# Design review of an antibody Fv against MJ0123

The target was the uncharacterized protein MJ0123 from Methanocaldococcus jannaschii.

Target sequence: MKINENKKDIKDIVNEILISLNINESINIEIKPMKQKIASFSFKTKTLRLNKYVVENFDEELLHYIILHELIHFKIKSINHGIKFENELRNYFSKNECDEIELKIIQKLI

Starting Fv, numbered sequentially along each chain: VH: EVQLVQSGAEVKKPGESLKISCKGSGYTFTRSYIGWVRQMPGKGLEWMGIINPSSSTTRYSPSFQGQVTISADKSISTAYLQWSSLKASDTAMYYCARRQSRKPYGNYFDYWGQGTLVTVSS VL: QSVLTQPPSVSGAPGQRVTISCTGSSSNIGAGLFVHWYQQLPGTAPKLLIYGDNQRPSGVPDRFSGSKSGTSASLAITGLQSEDEADYYCQSSDGSADYIVFGGGTKLTVL

Folding the sequences together gives this model.
């Protein structure tokens, strides 16, 4: 795995989000090529996986959103996008902001 | 050294148009949003709306929708607040304020302009 | 309503502790939305004082602190000083309409 400036910025983004979510547990961060996902979180290994293309090519707002989305799942211990997930997400992004960001993500992947 | 520098005070008559400015420096302008806040004499802070300079997407408080226009020119790192026809009730201090695109603790304004006093009287 | 309610004024003697409340509803503060605080010294622009309920930006003394419980947030100022005489505003957001809400403001008088 190469270490570059994007990986350094990712560590800072992740740490900021962990603090703001009041997550005191340590996690592992992996940046690698991924075929079907932009990110994932493994509860078993406490590992945040980020798509290498996404890390290298997406802006900070999109990266913040993607990382936050995965870490909320870790905080609430659920993969579901129910009311608990939505309440956590709305503290950071409005419904309209989420819609705009998700459209940008889709457009960059097409 | 982030700075938001606003245009100078304005004295206007009802019915006149006005466009005031907010120039950002010391940061990448397109990596932050600019919000506008009104403070009527002796009153509190009222959020008017916000713009993302990179996309020009704007959102307005319901109280200000259709009453003002928020815009930006990212080539000169400047945001604008504009009235097509001023009213005496528009007399107030107007602040611009920065909200970073990265929001580890939600929506807050970390830097504020010095304010632009707008006086509208007949 | 989603209005944030603050007392219009509070007062305290130098060296004392004062608190300023910010009361919302189950749909904003009660739903866990962050509360931020601004200080506005007479004749000046607002300045960020507390963000994310309880975080202090660089340069803000530790005698300023924020907390949140239930539907209410609180700003505490210990060791009150004459330069603390200012207006204080709480602020949160409303995700449904993508907009920001300020409290009505509290005038702090130091005697």
């Amino acid at each position: 795995m190469k270490i570059n400036e994007n990986k350094k910025d990712i560590k800072d983004i992740v740490n900021e989000i962990l603090i703001s979510l009041n997550i005191n547990e340590s996690i592992n961060i992996e940046i690698k090529p991924m075929k079907q996902k932009i990110a994932s979180f493994s509860f078993k290994t406490k590992t945040l996986r980020l798509n290498k293309y996404v890390v290298e090519n997406f802006d900070e707002e999109l990266l913040h959103y993607i990382i936050l989305h995965e870490l909320i799942h870790f905080k609430i211990k659920s993969i579901n996008h129910g009311i608990k997930f939505e309440n956590e997400l709305r503290n950071y992004f409005s419904k309209n902001e989420c819609d705009e960001i998700e459209l940008k993500i889709i457009q960059k992947l097409i | 050294e982030v700075q938001l520098v606003q245009s100078g005070a304005e004295v206007k008559k009802p019915g006149e148009s006005l466009k005031i400015s907010c120039k950002g420096s010391g940061y990448t302008f397109t990596r932050s949003y600019i919000g506008w806040v009104r403070q009527m004499p002796g009153k509190g802070l009222e959020w008017m709306g916000i713009i993302n300079p990179s996309s020009s997407t704007t959102r307005y408080s319901p109280s200000f929708q259709g009453q003002v226009t928020i815009s930006a020119d990212k080539s000169i790192s400047t945001a604008y607040l504009q009235w097509s026809s001023l009213k005496a009730s528009d007399t107030a201090m107007y602040y611009c304020a920065r909200r970073q695109s990265r929001k580890p603790y939600g929506n807050y304004f970390d830097y504020w302009g010095q304010g632009t006093l707008v006086t509208v009287s007949s | 309503q989603s209005v944030l309610t603050q007392p219009p004024s509070v007062s305290g003697a130098p060296g004392q502790r004062v608190t300023i409340s910010c009361t919302g509803s189950s749909s904003n503060i009660g739903a866990g939305l962050f509360v931020h605080w601004y200080q506005q010294l007479p004749g000046t622009a607002p300045k960020l004082l507390i963000y994310g309920d309880n975080q202090r930006p660089s340069g803000v003394p530790d005698r300023f602190s924020g907390s949140k419980s239930g539907t209410s947030a609180s700003l505490a100022i210990t060791g009150l000083q004459s330069e603390d005489e200012a207006d204080y505003y709480c602020q949160s957001s409303d995700g449904s309409a993508d907009y920001i809400v300020f409290g009505g403001g509290t005038k702090l008088t130091v005697l």

None of these binders was made or assayed; all structures and effects on binding are predictions.

## VH R59N

VH R59, in CDR-H2, lay against target N96 and formed a salt bridge with target E100. Relative to the starting design, asparagine neither raised nor lowered the predicted affinity. It only grazed target N96, E97 and E100, while VH T28 and R31 picked up hydrogen bonds to target E5. Either the salt bridge was worth little or these contacts made up for it.

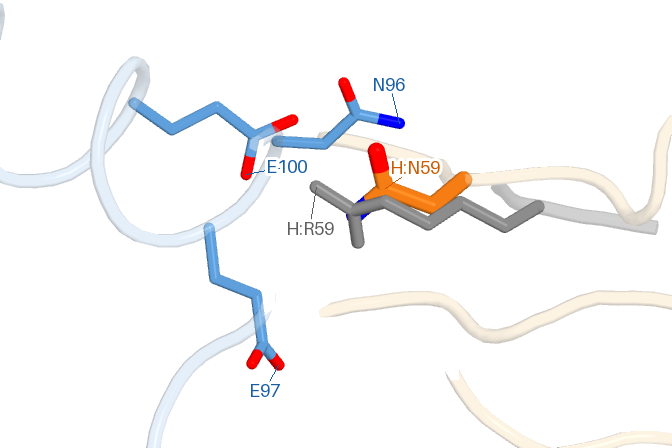
VH R59N beside target N96, E97 and E100, with the old side chain in gray, the new one in orange and target residues in blue. Throughout, dashed lines are the polar contacts of just the one model drawn; the discussion ignores those that don't recur across predictions.

## VH K103Y

VH K103, in CDR-H3, hydrogen-bonded to the backbone of target Y92, rested on target F93 and paired with target E97. Tyrosine was assessed as probably a neutral change. It packed against target Y92 and hydrogen-bonded to the backbone of target Y92 and F93. A large uncharged residue could apparently stand in for the lysine.

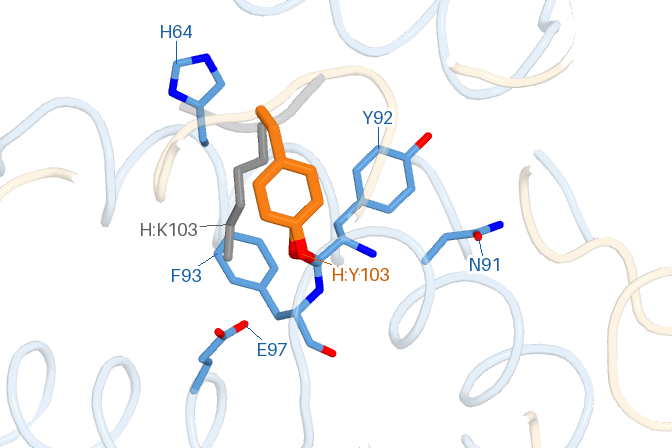
VH K103Y with target H64, N91, Y92, F93 and E97.

## VL D98S

VL D98, in CDR-L3, hydrogen-bonded to target S94 and packed against target S94 and N96, close to the like charge of target E97. Carrying serine, the mutant was unchanged in predicted binding. Only the packing on target S94 remained, so relief of repulsion may have balanced the lost contacts.

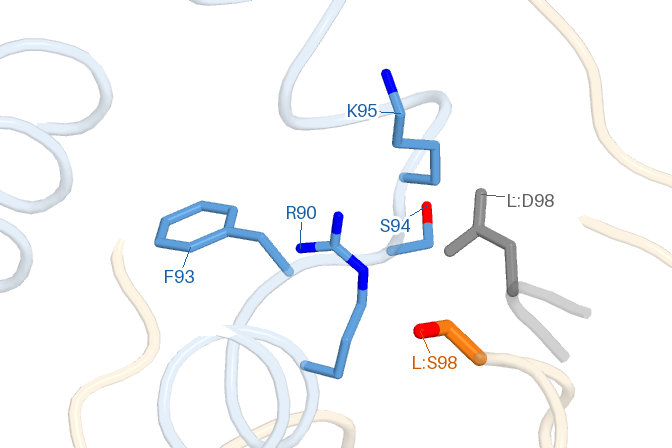
VL D98S with target R90, F93, S94 and K95, the old binder laid onto the new pose.

## VH R99Y

VH R99, in CDR-H3, formed a salt bridge with target E97. When it became tyrosine, predicted binding went down slightly. The mutant could not be placed reliably on the target, so its contacts were unknown. Loss of the charge pair was a plausible cause.

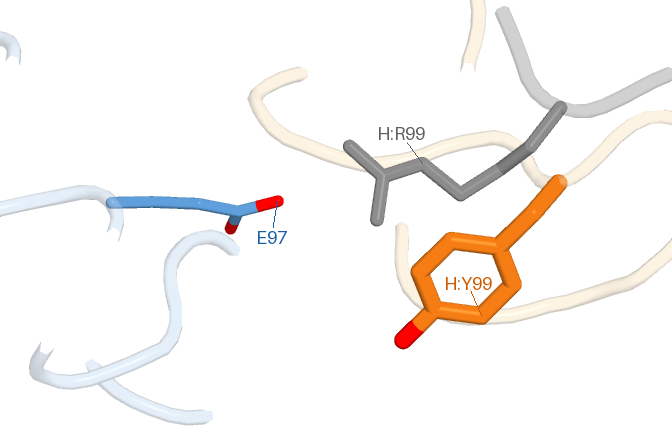
VH R99Y with target E97.

## VL G95N

VL G95, in CDR-L3, shared a backbone-to-backbone hydrogen bond with target K95. According to the prediction, asparagine made the binder no better or worse at holding the target. It hydrogen-bonded to target N87 instead, and nearby contacts rearranged in what seemed an even trade.

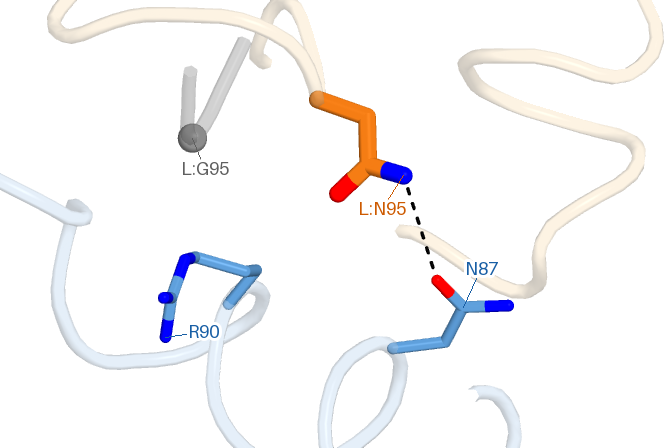
VL G95N with target N87 and R90, the old binder laid onto the new pose.

## VH S101G

VH S101, in CDR-H3, sat against target E61. With glycine there, the computed affinity was neither higher nor lower than that of the best design so far. The glycine only brushed target E61 and F93. VL lost backbone hydrogen bonds to target N91, while VH gained bonds to target E5 and N6, which may have compensated.

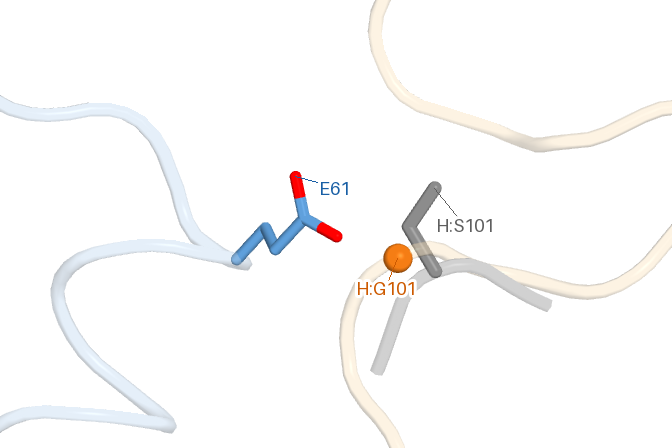
VH S101G with target E61.

## VH S101R

The same serine next to target E61 was changed to arginine. The prediction marked this as probably neutral. The arginine formed salt bridges with target D59 and E61, but it approached target K104, and VH R102 lost its bridges to target E16 and E60. The new charge pairs seemed merely to replace old ones.

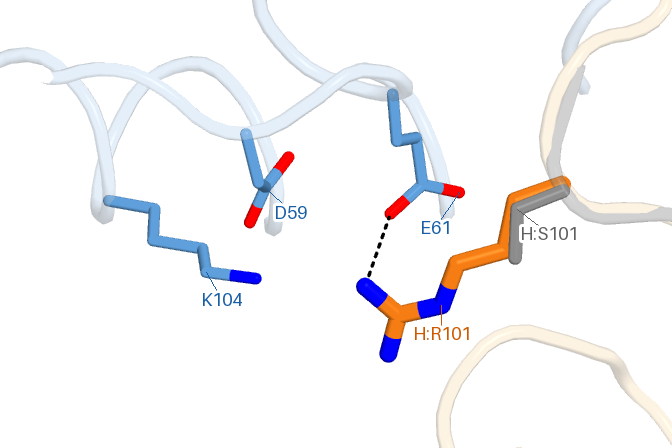
VH S101R with target D59, E61 and K104.

## VL L33Q

VL L33, in CDR-L1, leaned on target N91. Carrying glutamine, the binder was improved in predicted binding and replaced the start as the best design so far. VL Q33 hydrogen-bonded to the backbone of target R90 and, through its own backbone, to target N91. VL F34 lost its bond to target N91, and VL A97 came to rest on target S94. An amide probably suited this polar stretch of helix because it could bond where leucine could only touch.

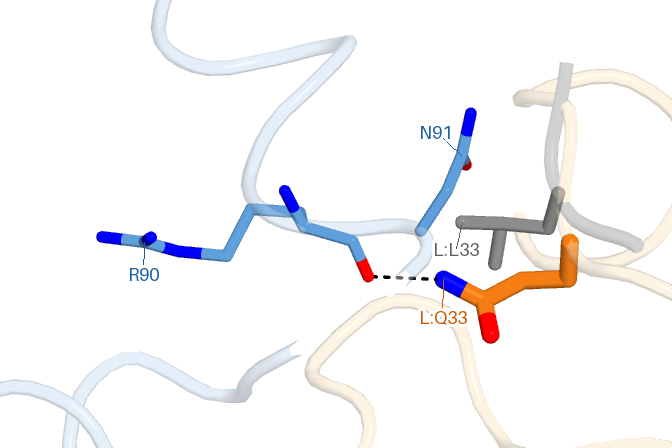
VL L33Q with target R90 and N91.

## VL A97G

VL A97, in CDR-L3, now packed against target S94. When it was trimmed to glycine, predicted binding stayed put. Little contact remained with target R90 or S94, but VH gained contacts with target H64, N96 and E100, possibly covering for the missing methyl group.

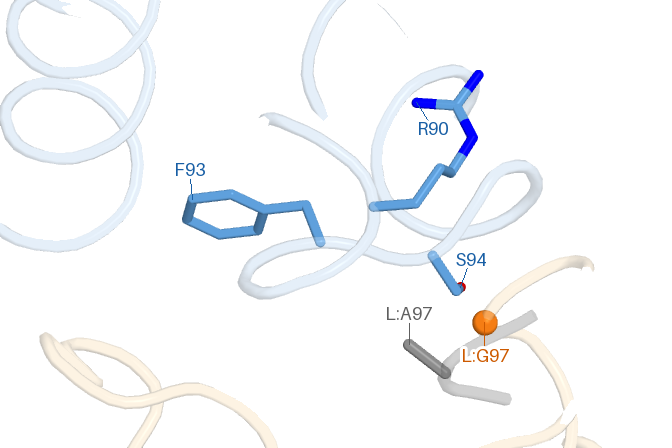
VL A97G with target R90, F93 and S94.

## VL S96H

VL S96, in CDR-L3, had only marginal contact with target R90, S94 and K95. In the prediction, histidine left the hold on the target no better or worse. The ring found no lasting partner, which suggested that this position contributed little.

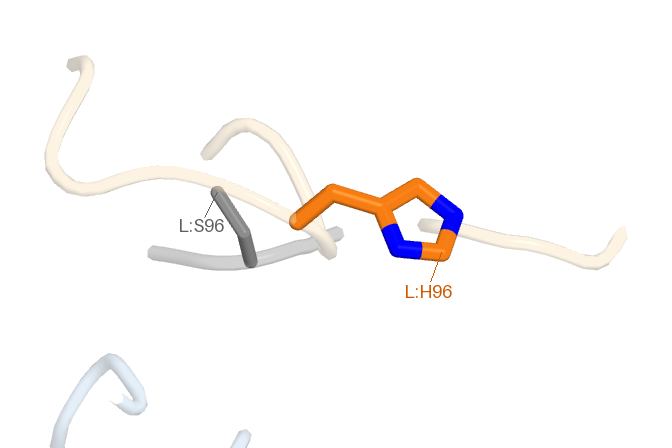
VL S96H, with no target residue close enough to be drawn.

## VH T57Y

VH T57, in CDR-H2, just reached target E100. Compared with the best design so far, the tyrosine mutant had about the same predicted affinity. Its ring lay against target N96, E97 and E100, but VL A97 and D98 lost contacts with target S94, and VH P104 lost its packing on target E16. Those losses may have cancelled the local gain.

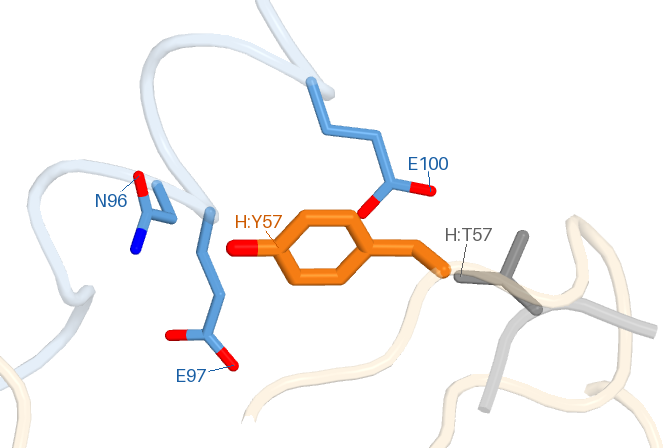
VH T57Y with target N96, E97 and E100.

## VH Y105F

VH Y105, in CDR-H3, rested on target S20. The phenylalanine mutant was predicted to be a slightly better binder, and the mutation was kept alongside VL L33Q. The ring now packed against target I19 as well as S20. Without its hydroxyl, it was probably a better neighbor for the nonpolar isoleucine.

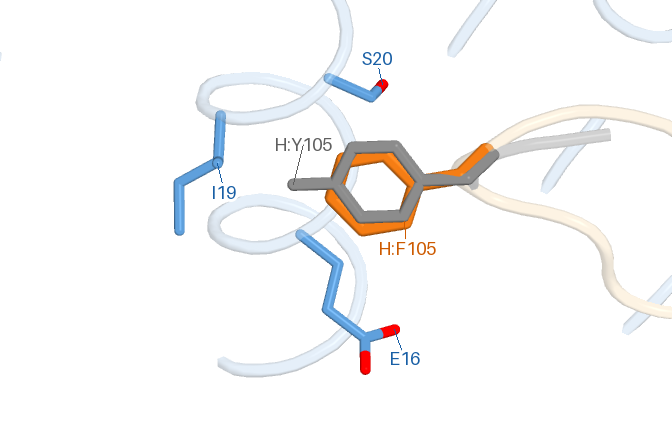
VH Y105F with target E16, I19 and S20.

## VH P104E

VH P104, in CDR-H3, packed against target E16 and made a backbone hydrogen bond to target S20. Carrying glutamate, the binder was impaired in predicted binding. The new residue kept both contacts and added packing and a backbone bond to target H64, but it put a negative charge beside target E16. Repulsion, perhaps with the loss of proline's rigidity, likely outweighed the additions.

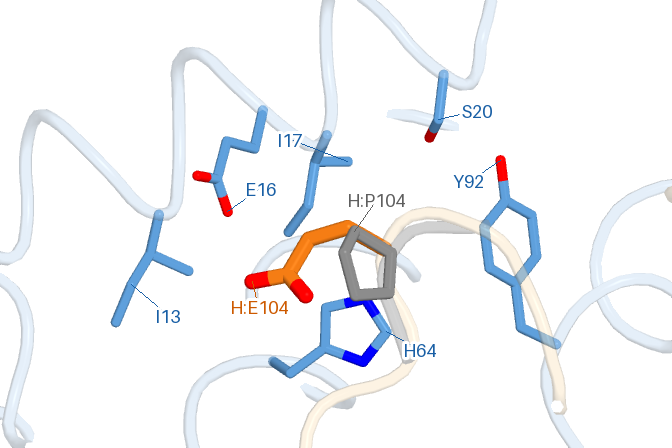
VH P104E with target I13, E16, I17, S20, H64 and Y92.

## VL A97G in the VH F105 background

In the best design so far, VL A97 lay against target R90. When it was changed to glycine here, predicted binding went down. The glycine scarcely reached target R90 or S94, VL Q33 lost its bond to the backbone of target R90, and VH lost packing on target E60 and E97. Since the same mutation had been neutral earlier, the methyl group may have mattered only once it sat on target R90, where it could help steady the glutamine's bond.

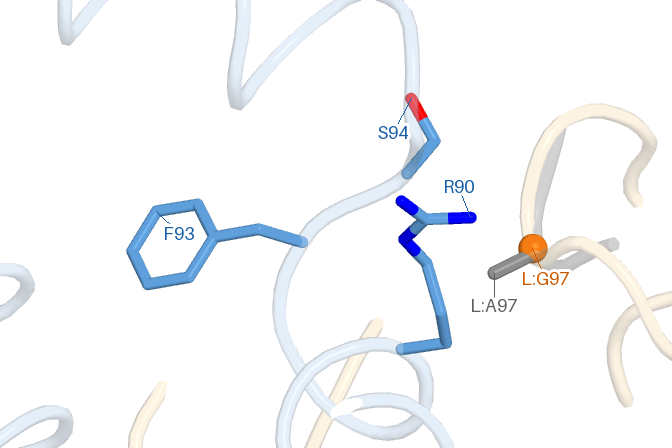
VL A97G with target R90, F93 and S94.

## VH R102G

VH R102, in CDR-H3, formed salt bridges with target E16 and E60 and packed against target E60 and H64, near the like charge of target K8. According to the prediction, glycine made the binder better at holding the target, and the mutation was carried forward.

The backbone of VH G102 hydrogen-bonded to target H64. Elsewhere, VH Y33 moved from target E61 to E97, VH T57 settled on target E100, and VH R99 took over from VH K103 in bonding to the backbone of target Y92. Removing a bulky residue and its repulsion with target K8 may have let the loop seat better, enough to repay the lost salt bridges.

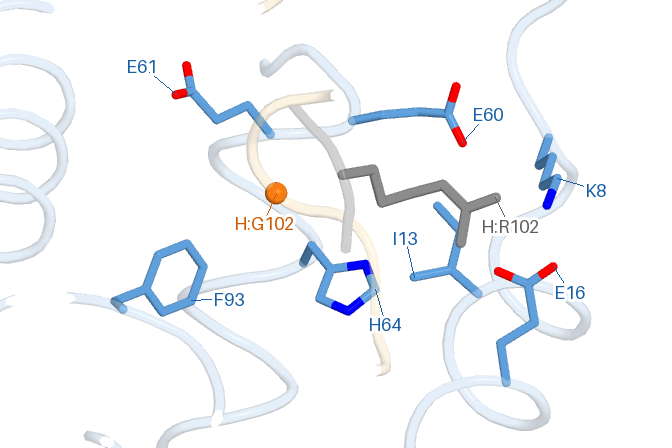
VH R102G with target K8, E16, E60, E61 and H64 among the surrounding residues.

## VH K103S

After that rearrangement, VH K103 paired with target E60 and lay near target K8. Relative to the best design so far, serine lowered the predicted affinity. It hardly reached target H64 or Y92, VH T57 lost its hold on target E100, and VH R99 lost its bond to target Y92. Serine was probably too short to anchor the loop, and new VH contacts with target E5 did not make up for it.

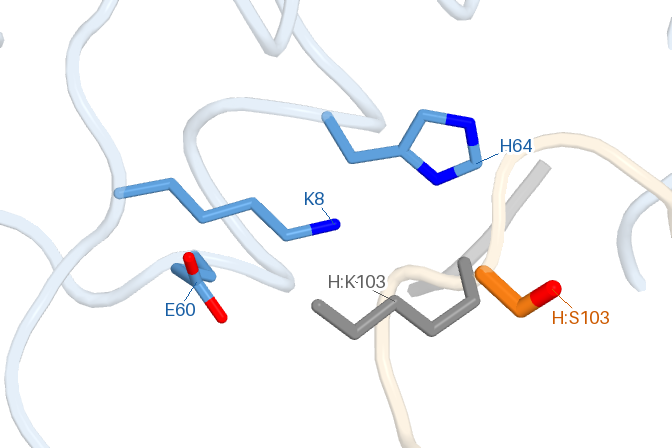
VH K103S with target K8, E60 and H64.

## VH N107Q

VH N107, in CDR-H3, made only glancing contact with target Y92 and E97. The glutamine mutant was predicted to be a better binder and became the best design so far. Its contact with those residues was just as faint, and the only gain was VH R59 packing against target S94. The contacts did not clearly explain the improvement.

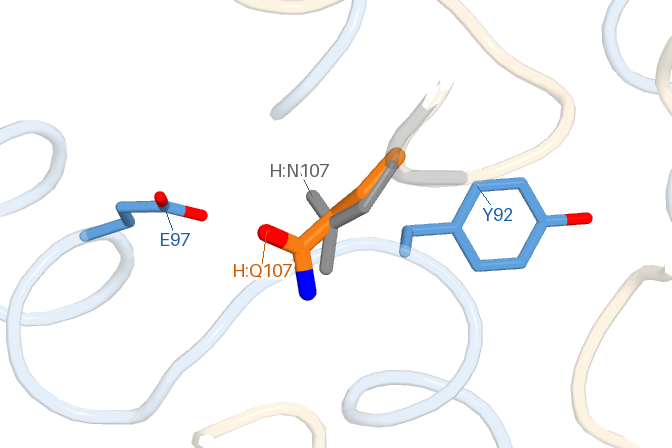
VH N107Q with target Y92 and E97.

## VH K103S in the VH Q107 background

VH K103 now rested on target H64 and had no salt bridge. Carrying serine, the binder was impaired in modelled binding. The serine only skimmed target H64, and the hydrogen bonds from VH S101 to target E61 and from VH G102 to target H64 were lost. With tyrosine tolerated earlier, though in a different set of contacts, this suggested that size mattered more than charge here.

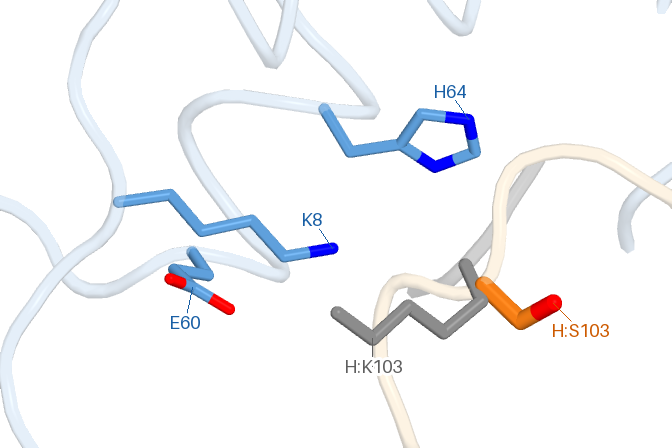
VH K103S with target K8, E60 and H64.

## VL L33Q + VH R102G + VH Y105F + VH N107Q

The top-ranked variant combined these four mutations. It was predicted to bind far better than the start, and its interface was modelled with confidence.

Final sequence: VH: EVQLVQSGAEVKKPGESLKISCKGSGYTFTRSYIGWVRQMPGKGLEWMGIINPSSSTTRYSPSFQGQVTISADKSISTAYLQWSSLKASDTAMYYCARRQSGKPFGQYFDYWGQGTLVTVSS VL: QSVLTQPPSVSGAPGQRVTISCTGSSSNIGAGQFVHWYQQLPGTAPKLLIYGDNQRPSGVPDRFSGSKSGTSASLAITGLQSEDEADYYCQSSDGSADYIVFGGGTKLTVL

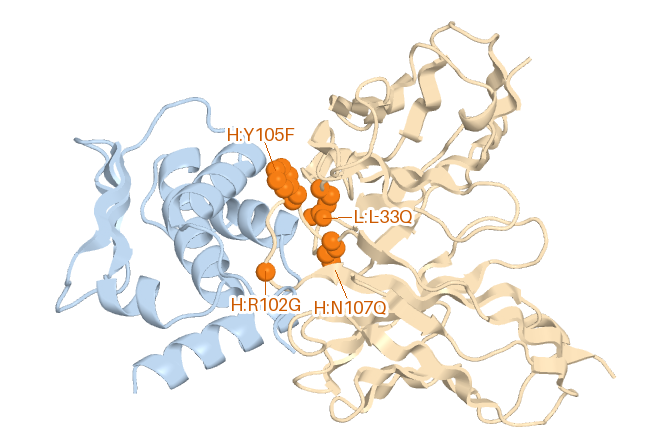
The whole final complex, with the target in pale blue, the binder in pale orange and the side chains that differ from the start as orange spheres.

The predictions favored a CDR-H3 that fitted closely against the target's helices. VH P104 and F105 supplied nonpolar rings for target E16, I17, I19 and S20. Target H64 was best served by glycine at VH 102 and a long side chain at VH 103, while VH R99 provided a positive partner for target E97. Glutamine was preferred to asparagine at VH 107, for reasons that remained unclear.

Around that loop, the favored contacts were largely polar. VL 33 did better with an amide that could bond to target R90 and N91, next to the ring of VL F34 on target S20, N91 and Y92. VH N52, S55 and T57 hydrogen-bonded to target E100. VH 57, 59 and 101 and VL 95, 96 and 98 tolerated the substitutions tried, without gain.

The predictions argued against an acidic residue at VH 104, serine at VH 103, glycine at VL 97 once the alanine lay on target R90 and, more mildly, tyrosine at VH 99. Although the site was rich in glutamates, they gave no general reward for positive charge: adding arginine at VH 101 changed little, and replacing it with glycine at VH 102 helped.